# Reworking a HlyU minibinder, one mutant at a time

The target is HlyU from Spiribacter, a transcriptional activator. The sequence used here may be only one domain of it.

Target sequence: MIIRFLRSMMGRNGGGNPPAVVAETTYQGYTITATPSEDPGGWRVRGQISTTADGSAQSTTFVRADVYGSQEVAAEMTLAKARRLIDEQGSGLFQSPH

The binder is an 85-residue minibinder made of four helices.

Starting binder sequence: SDLEAFAKALEEDDGEEPMTEDDQLLLSVILKILIREAPKMSKEDKKIIRKIIKLAKKVVERHKISPKIRKEIMERLEELKKLVQ

The two are predicted to dock like this:
């Protein structure tokens, strides 16, 4: 019951535009950029994780199947999931697609 | 209102269905958004948020929550409480 409500709580926003930067943060020396994409039914989790600290620029894009009715919620979920990915994989996250 | 619907959903939770890690993260994310919005909210909305805080603490007690996410949720509940006092 609560789970269905949590996923639907934020309502739905229209607008089929190219992904834009909605939020950005740094975490453990990585930059996380949230660029949720508008799909039918809502905003899909999508973002980029990057670093320049090792003398070379590295970047990867991650996409999830998760869709939320609010762009803001999707962006914040993108940041939260990116932090988990960094915690789990560290610099190894640049070695594989996500 | 969306706040009243959220409070009702928290109140109706009986712990029968376990929360996934994504559901736990979503709860934490919603609290982050409420912290951001609370200074702009009406006195009526702040009363609802105070109820949400009490209900959310019970939900977190009722479910098995990852220790790291539990800590984050509890910190955000305390921060939100200070903003709506």
């Amino acid at each position: 019951m609560i789970i269905r409500f949590l996923r639907s709580m934020m309502g739905r926003n229209g607008g089929g535009n190219p992904p834009a930067v909605v939020a950005e943060t740094t975490y453990q020396g990585y930059t996380i950029t949230a660029t949720p994409s508008e799909d039918p039914g809502g905003w899909r989790v999508r973002g980029q994780i990057s670093t320049t600290a090792d003398g070379s620029a590295q970047s990867t894009t991650f996409v999830r199947a998760d869709v939320y009715g609010s762009q803001e919620v999707a962006a914040e979920m993108t940041l939260a999931k990116a932090r988990r990915l960094i915690d789990e994989q560290g610099s190894g996250l640049f070695q594989s697609p996500h | 209102s969306d706040l009243e619907a959220f409070a009702k959903a928290l109140e109706e939770d009986d712990g029968e269905e376990p929360m996934t890690e994504d559901d736990q993260l979503l709860l934490s994310v919603i609290l982050k958004i409420l912290i951001r919005e609370a200074p702009k909210m009406s006195k009526e909305d702040k009363k609802i948020i105070r109820k949400i805080i009490k209900l959310a603490k019970k939900v977190v007690e009722r479910h098995k929550i990852s220790p790291k996410i539990r800590k984050e949720i509890m910190e955000r509940l305390e921060e939100l409480k200070k903003l709506v006092q």

Every structure and every outcome below comes from computation, not from the bench, and any of them could be mistaken.

In the starting model, helix 2 of the binder does most of the work. Its L25, L26, V29 and I33 lay against a target helix that includes E72, V73, E76 and M77, with L26 also reaching the target's L6 and Y68. Charged binder residues surrounded that greasy strip: K32 and R36 paired with the target's acids E72 and E76, while E21 and D22 paired with its bases K81 and R84. Helix 1 covered the start of the target chain, where F6 met F5 and M9. Helices 3 and 4 added little, mainly V59 against I2 and a salt bridge from K68 to D87.

Each mutant below was built on the best design so far, called the reference. The first reference is the starting design.

## 1. P18E/L25I

The P18E/L25I mutant, set against the reference, was predicted to be a far weaker binder of the target. The reference stayed as it was.

P18 sits in the loop between helices 1 and 2, and it grazed the target's I3 both before and after the change. L25, on helix 2, had touched M77 and R84; as isoleucine it kept only M77. Elsewhere, R36 lost its salt bridge to E76. Isoleucine is as greasy as leucine but differently shaped, which may be why the R84 contact went.

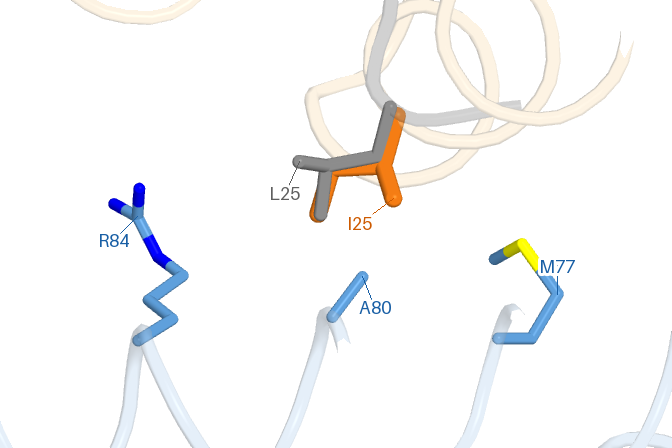
Close-up of L25I with the target's M77, A80 and R84; the old side chain is gray, the new one orange and the target's residues blue. Throughout, dashed lines are the polar contacts of just the one model drawn; some don't hold up in repeat predictions, and the text doesn't count them.

## 2. F6Y/E17A/L25R

F6Y/E17A/L25R likely disfavored complex formation, by a large predicted margin. The reference was kept.

On helix 1, Y6 still met M9 and swapped F5 for L6. In the loop, A17 lost the contact that E17 had made with I3. On helix 2, R25 still lay along M77 but now brought a positive charge close to the target's R84. The whole binder also shifted in the model, and L26 lost M77. Repulsion between two arginines probably contributed, though three changes were made at once.

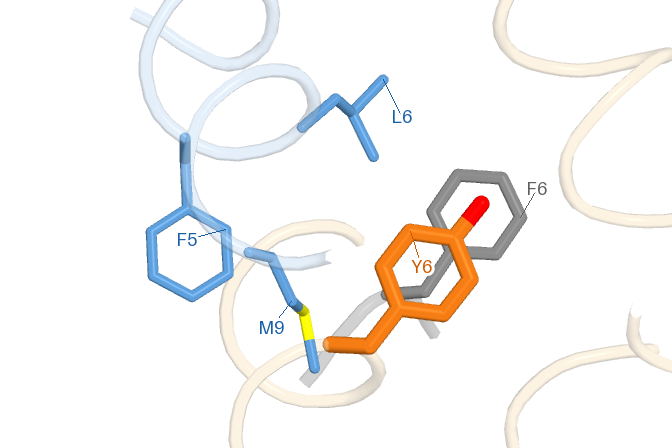
Close-up of F6Y with the target's F5, L6 and M9.

## 3. L25K/R36K

With L25K/R36K in this binder, predicted binding to the target went down sharply. The reference was unchanged.

Both residues are on helix 2. In the reference, L25 touched M77 and R84, and R36 bridged E72 and E76. The model of this mutant never settled on a reliable placement, so there are no new contacts to read. R36K kept the positive charge, whereas L25K put a new one where R84 had been a neighbor, so the second is the easier to suspect. The pair was not separated.

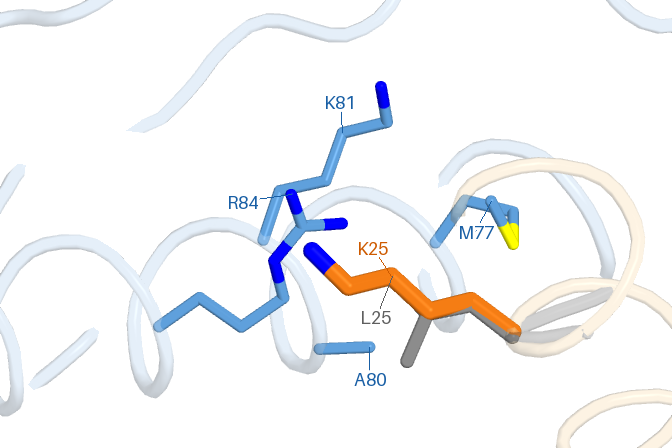
Close-up of L25K, with the variant laid onto the earlier design's pose, and the target's M77, A80, K81 and R84.

## 4. E17F/E21D/V29Y

The E17F/E21D/V29Y mutant was a far weaker binder than the reference, according to the prediction. Nothing was carried forward.

E17 is the loop residue near I3, E21 starts the charged end of helix 2 with a salt bridge to R84, and V29 sits mid-helix against E76 and M77. Again the model gave no dependable placement, so the contacts can't explain the result. Tyrosine is much larger than valine, and crowding at position 29 is one plausible cause.

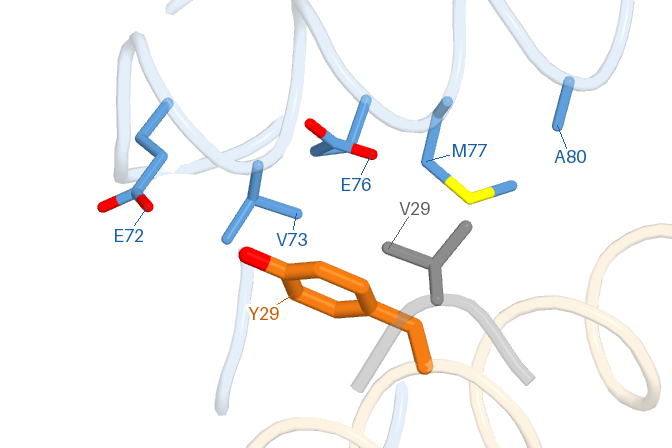
Close-up of V29Y with the target's E72, V73, E76, M77 and A80.

## 5. E17P/I33Q

E17P/I33Q likely disfavored complex formation, again with a large predicted loss. The reference remained the starting design.

P17 kept the loop's contact with I3. The clearer difference was on helix 2: I33 had nestled against E72, V73 and E76, while Q33 only brushed E72 and E76. R36 also lost its bridge to E76, and A5 lost F5. Glutamine is polar, so it probably made a poorer partner for V73 than isoleucine did.

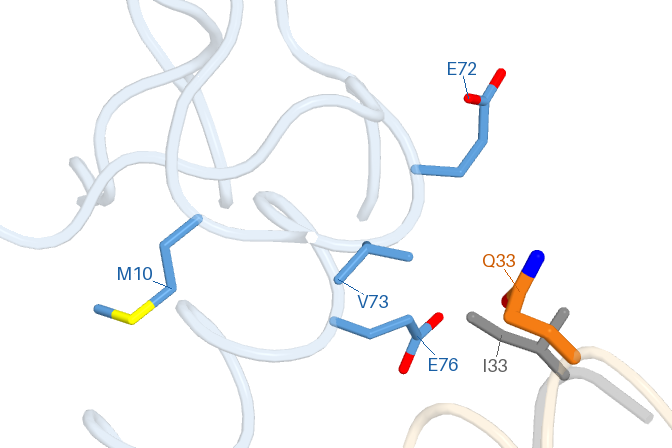
Close-up of I33Q with the target's M10, E72, V73 and E76.

## 6. S66K/K68D

With S66K/K68D in this binder, predicted binding to the target went up. Both changes were carried forward, and this mutant became the reference.

Position 66 is in the loop before helix 4, and position 68 is at the start of that helix. S66 had not touched the target; K66 came near R84, a like charge. K68 had paired with the target's D87. As aspartate, it paired with R84 instead, at the price of sitting near D87. I69 next door also gained contact with R84. An acid is a natural match for arginine, so D68 probably outweighed the awkward charges, but the two changes were only tested together.

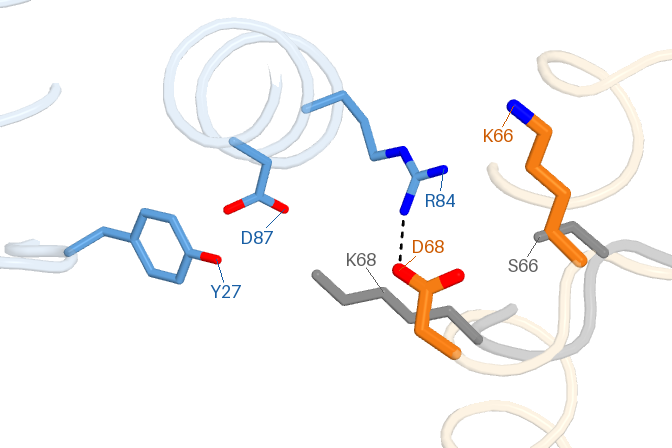
Close-up of K68D and S66K with the target's Y27, R84 and D87.

## 7. A5E/L25V/D68E

The A5E/L25V/D68E mutant, set against the new reference, was predicted to be a far weaker binder. The reference stayed put.

E5, on helix 1, still touched F5. V25 held M77 but not R84. E68 kept the negative charge of D68, yet lost its hold on R84, and D22 picked up a bridge to that arginine instead. Valine is smaller than leucine, which may account for the lost reach at position 25. The mutant doesn't say which of the three changes cost the most.

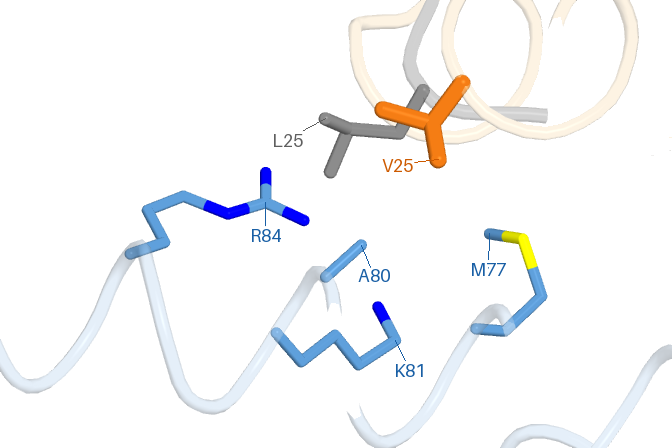
Close-up of L25V with the target's M77, A80, K81 and R84.

## 8. D2M/D68Y

D2M/D68Y likely disfavored complex formation, and the predicted drop was large. The reference was retained.

Near the start of helix 1, M2 gained a firm contact with F5 where D2 had made only light ones. Helix 1 and the following loop also gained contacts with I2 and I3. On the other side, Y68 merely skimmed R84, and both L25 and I69 let go of it. Tyrosine carries no negative charge to offer an arginine, so the loss around R84 probably mattered more than the added grease.

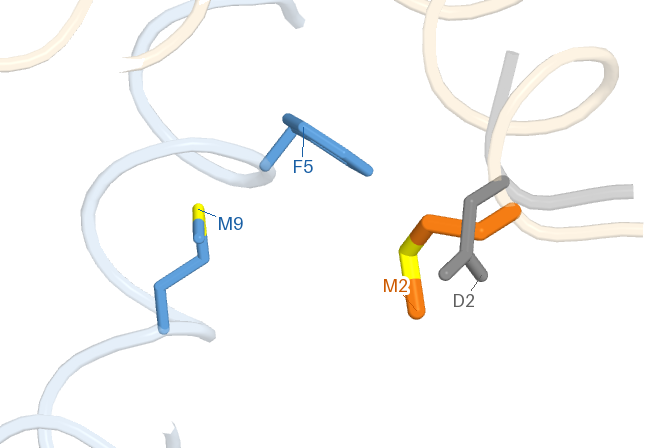
Close-up of D2M with the target's F5 and M9.

## 9. A5M/F6I/L26M

With A5M/F6I/L26M in this binder, predicted binding to the target went down. The reference did not change.

M5 lost the contact with F5 that A5 had made. F6 had covered F5, L6 and M9; I6 did little more than graze F5. On helix 2, M26 kept Y68 and M77 and added I3 and V73, but gave up L6. The thinning was therefore on helix 1, where isoleucine lacks the broad aromatic ring of phenylalanine. That is a likely reason, not an isolated one.

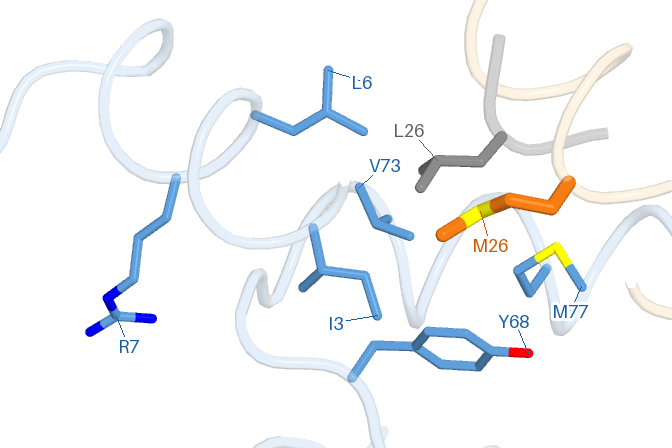
Close-up of L26M with the target's I3, L6, R7, Y68, V73 and M77.

## 10. V29G/I69P

The V29G/I69P mutant was predicted to bind the target far more weakly than the reference did. Neither change was kept.

On helix 2, V29 had rested against E76 and M77, and G29 retained only a faint touch on E76. On helix 4, P69 lost R84 altogether, and D68's salt bridge to the same arginine went too. Glycine has no side chain with which to cover the target, which probably explains part of the drop.

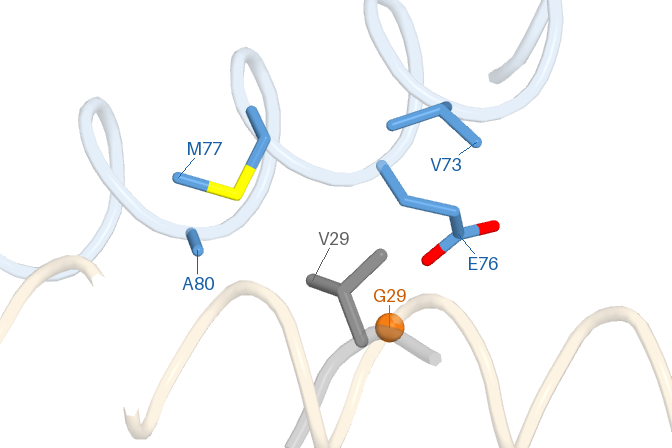
Close-up of V29G with the target's V73, E76, M77 and A80.

## 11. A5V/L10A/R36F

A5V/L10A/R36F likely disfavored complex formation, by a plain predicted margin. The reference held.

The two helix 1 changes altered little directly: V5 still met F5, and A10, like L10, just reached I2. On helix 2, though, R36 had bridged E72 and E76, and F36 made no lasting contact. New contacts to I2, I3 and R7 elsewhere did not make up for it. Phenylalanine has no charge to answer two acids, so R36F is the likeliest culprit.

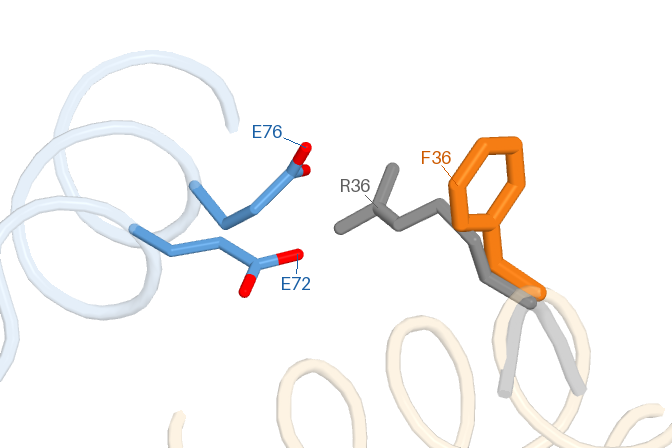
Close-up of R36F with the target's E72 and E76.

## 12. D2T/A5R/L25V

With D2T/A5R/L25V in this binder, predicted binding to the target went down a long way. The reference was left alone.

T2 brushed F5 but no longer M9, and R5 kept F5. V25 once more held M77 and lost R84. Further off, F6 lost L6 and R36 lost E76. The smaller valine again fits the lost R84 contact, but it came with two other changes, as it did in the A5E/L25V/D68E mutant.

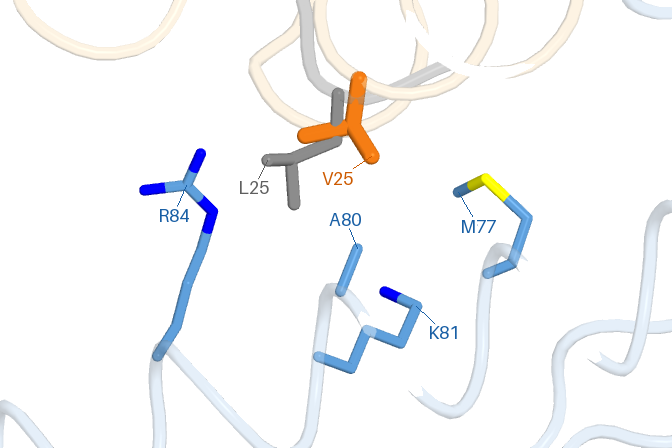
Close-up of L25V with the target's M77, A80, K81 and R84.

## 13. A5V/K32V

The A5V/K32V mutant, set against the reference, was a weaker binder by prediction. Neither change was carried forward.

V5 again kept F5. K32, on helix 2, had lain along E76 and formed a salt bridge with it, despite having R83 nearby. V32 only just reached E76. D23 gained a bridge to R7, and the loop gained contacts with I2 and I3, without rescuing the prediction. Valine cannot pair with an acid, which probably accounts for much of the loss.

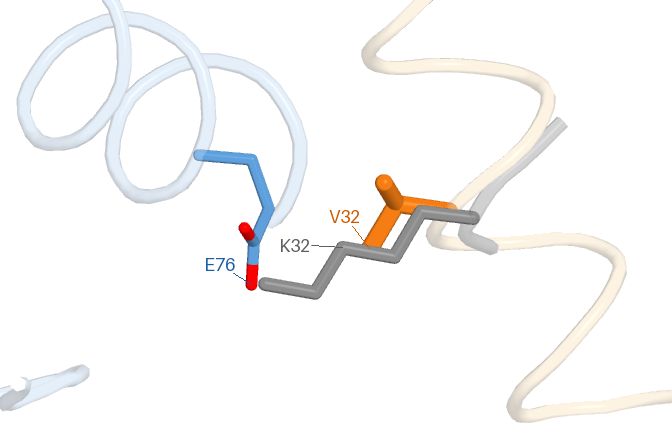
Close-up of K32V with the target's E76.

## 14. E21R/I69L

E21R/I69L likely disfavored complex formation, with a plain predicted loss. The reference stood.

E21, at the start of helix 2, had paired with R84 while sitting near the acid E88. R21 reversed both relationships, pairing with E88 and crowding R84. On helix 4, L69 made only slight contact with R84, and D68 lost its bridge there. Placing a positive charge beside R84 probably hurt more than the new pairing helped.

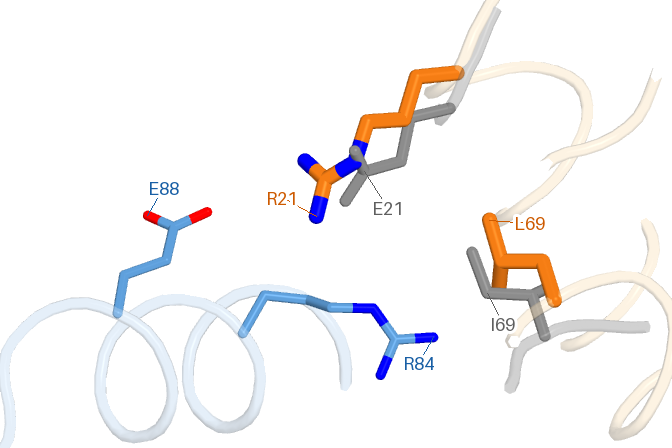
Close-up of E21R and I69L with the target's R84 and E88.

## 15. L26F/D68S

With L26F/D68S in this binder, predicted binding to the target went down. The reference was not replaced.

F26, on helix 2, touched more of the target than L26 had, reaching I3, R7, Y68, V73 and M77, though not L6. However, the binder shifted, and A9 and D23 lost their contacts with F5 and I3. S68 scarcely met R84. Serine has no charge to pair with arginine, and the bulkier ring at 26 may have pushed the binder over; the mutant can't separate the two.

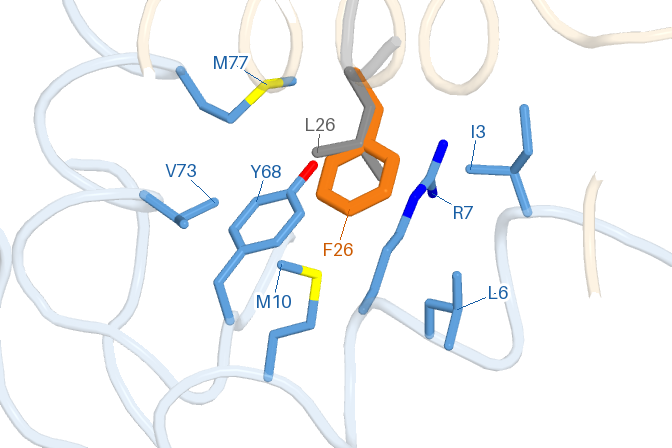
Close-up of L26F with the target's I3, L6, R7, M10, Y68, V73 and M77.

## 16. I30L/E37H/E44K

The I30L/E37H/E44K mutant, set against the reference, was predicted to be a stronger binder of the target. All three changes were carried forward, giving a new reference.

On helix 2, I30 had touched M9, and L30 met L6 and M10 instead. E37 had sat near the target's E72, acid against acid; H37 formed a hydrogen bond with E72 and lay against it. E44, on helix 3, touched nothing on the target in either form. D2 gained M10 and M19 gained I3, while A9 lost F5. Removing the repulsion at E72 is a likely source of the gain, though I30L may have shared in it.

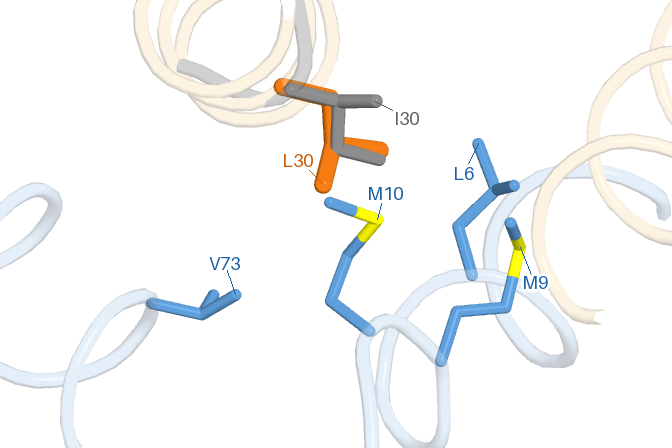
Close-up of I30L with the target's L6, M9, M10 and V73.

## 17. D2A/I49A

D2A/I49A likely left complex formation unaffected, as the prediction was about level. The reference was kept.

A2 only grazed M10, which D2 had touched more firmly. I49, on helix 3, faced no target residue before or after. M19 lost I3, and R76 moved out of R83's way. D2's contact was probably a minor one, since a much smaller side chain made so little difference.

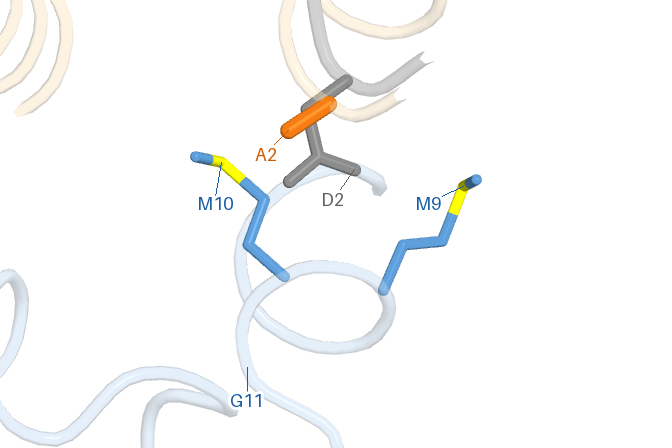
Close-up of D2A with the target's M9, M10 and G11.

## 18. D2A/E12K/K82A

With D2A/E12K/K82A in this binder, predicted binding to the target stayed about where it was. The reference carried on unchanged.

A2 this time brushed F5 instead of M10. Position 12 on helix 1 and position 82 on helix 4 were clear of the target with either residue. M19 lost I3 and L30 lost L6. Changes this far from the target probably had little direct influence, even when they altered charge.

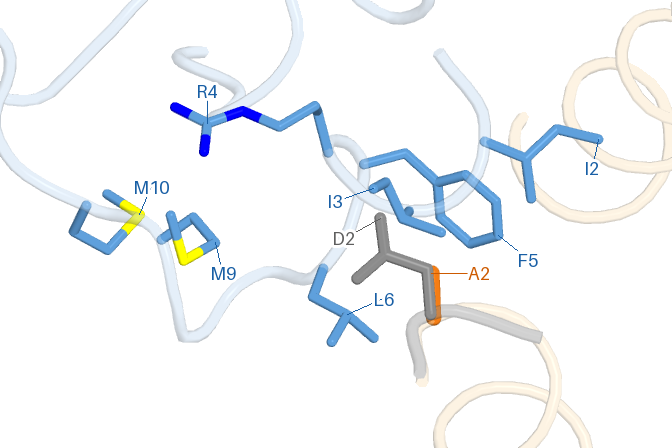
Close-up of D2A with the target's I2, I3, R4, F5, L6, M9 and M10.

## 19. E11K/D13I/M74E

The E11K/D13I/M74E mutant was, by prediction, a roughly equivalent binder to the reference. None of its changes were adopted.

Positions 11 and 74 did not meet the target in either form. In the loop after helix 1, D13 had just touched I2, while I13 settled against both I2 and I3, as a greasy side chain might be expected to. Against that, M19 lost I3 and L25 lost M77. These exchanges may have cancelled out.

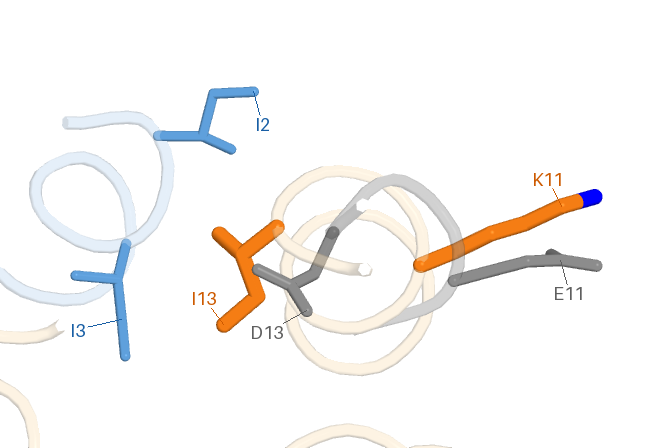
Close-up of D13I and E11K with the target's I2 and I3.

## The best design

The best design was the I30L/E37H/E44K mutant, which also carries S66K/K68D. It was predicted to bind far better than the starting design, and its modelled interface is a confident one.

Final binder sequence: SDLEAFAKALEEDDGEEPMTEDDQLLLSVLLKILIRHAPKMSKKDKKIIRKIIKLAKKVVERHKIKPDIRKEIMERLEELKKLVQ

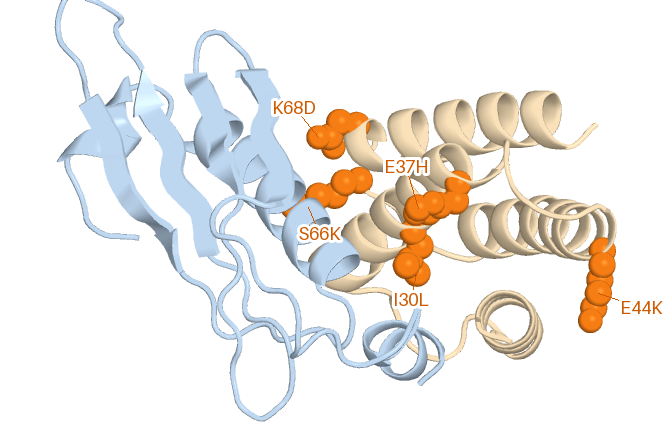
The whole final complex, with the target in pale blue, the binder in pale orange and the side chains that differ from the start as orange spheres.

## What this target wants from a binder

No change was ever tested alone, so these lessons are leanings in the predictions, not proofs.

The predictions favor a greasy strip along binder helix 2, set against the target's M77, V73 and L6. Leucine suits position 25: isoleucine, valine, lysine and arginine all appeared in mutants that fell far behind. Leucine at 26, valine at 29 and isoleucine at 33 also look worth keeping. Larger, smaller or more polar stand-ins there all came with losses. On helix 1, phenylalanine at 6 looks better than tyrosine or isoleucine.

Around that strip, charge should be matched. The target's E72 and E76 favor positive residues at 32 and 36, and histidine at 37 seems to suit E72 better than glutamate did. The target's R84 favors acids at 21 and 68. Aspartate was the best choice tried at 68, since glutamate, tyrosine and serine all appeared in weaker mutants. Avoid placing positive charge at 21 or 25, close to R84. K66 is a caution against making that a blanket rule, as it sits near R84 in the best design.

Position 2 tolerated alanine twice, so it looks like a place for freedom. Position 5 is less clear: every replacement came in a weaker mutant, even when contact with F5 survived. Finally, extra contacts alone are a poor guide, because several mutants gained them and were still predicted to bind less well.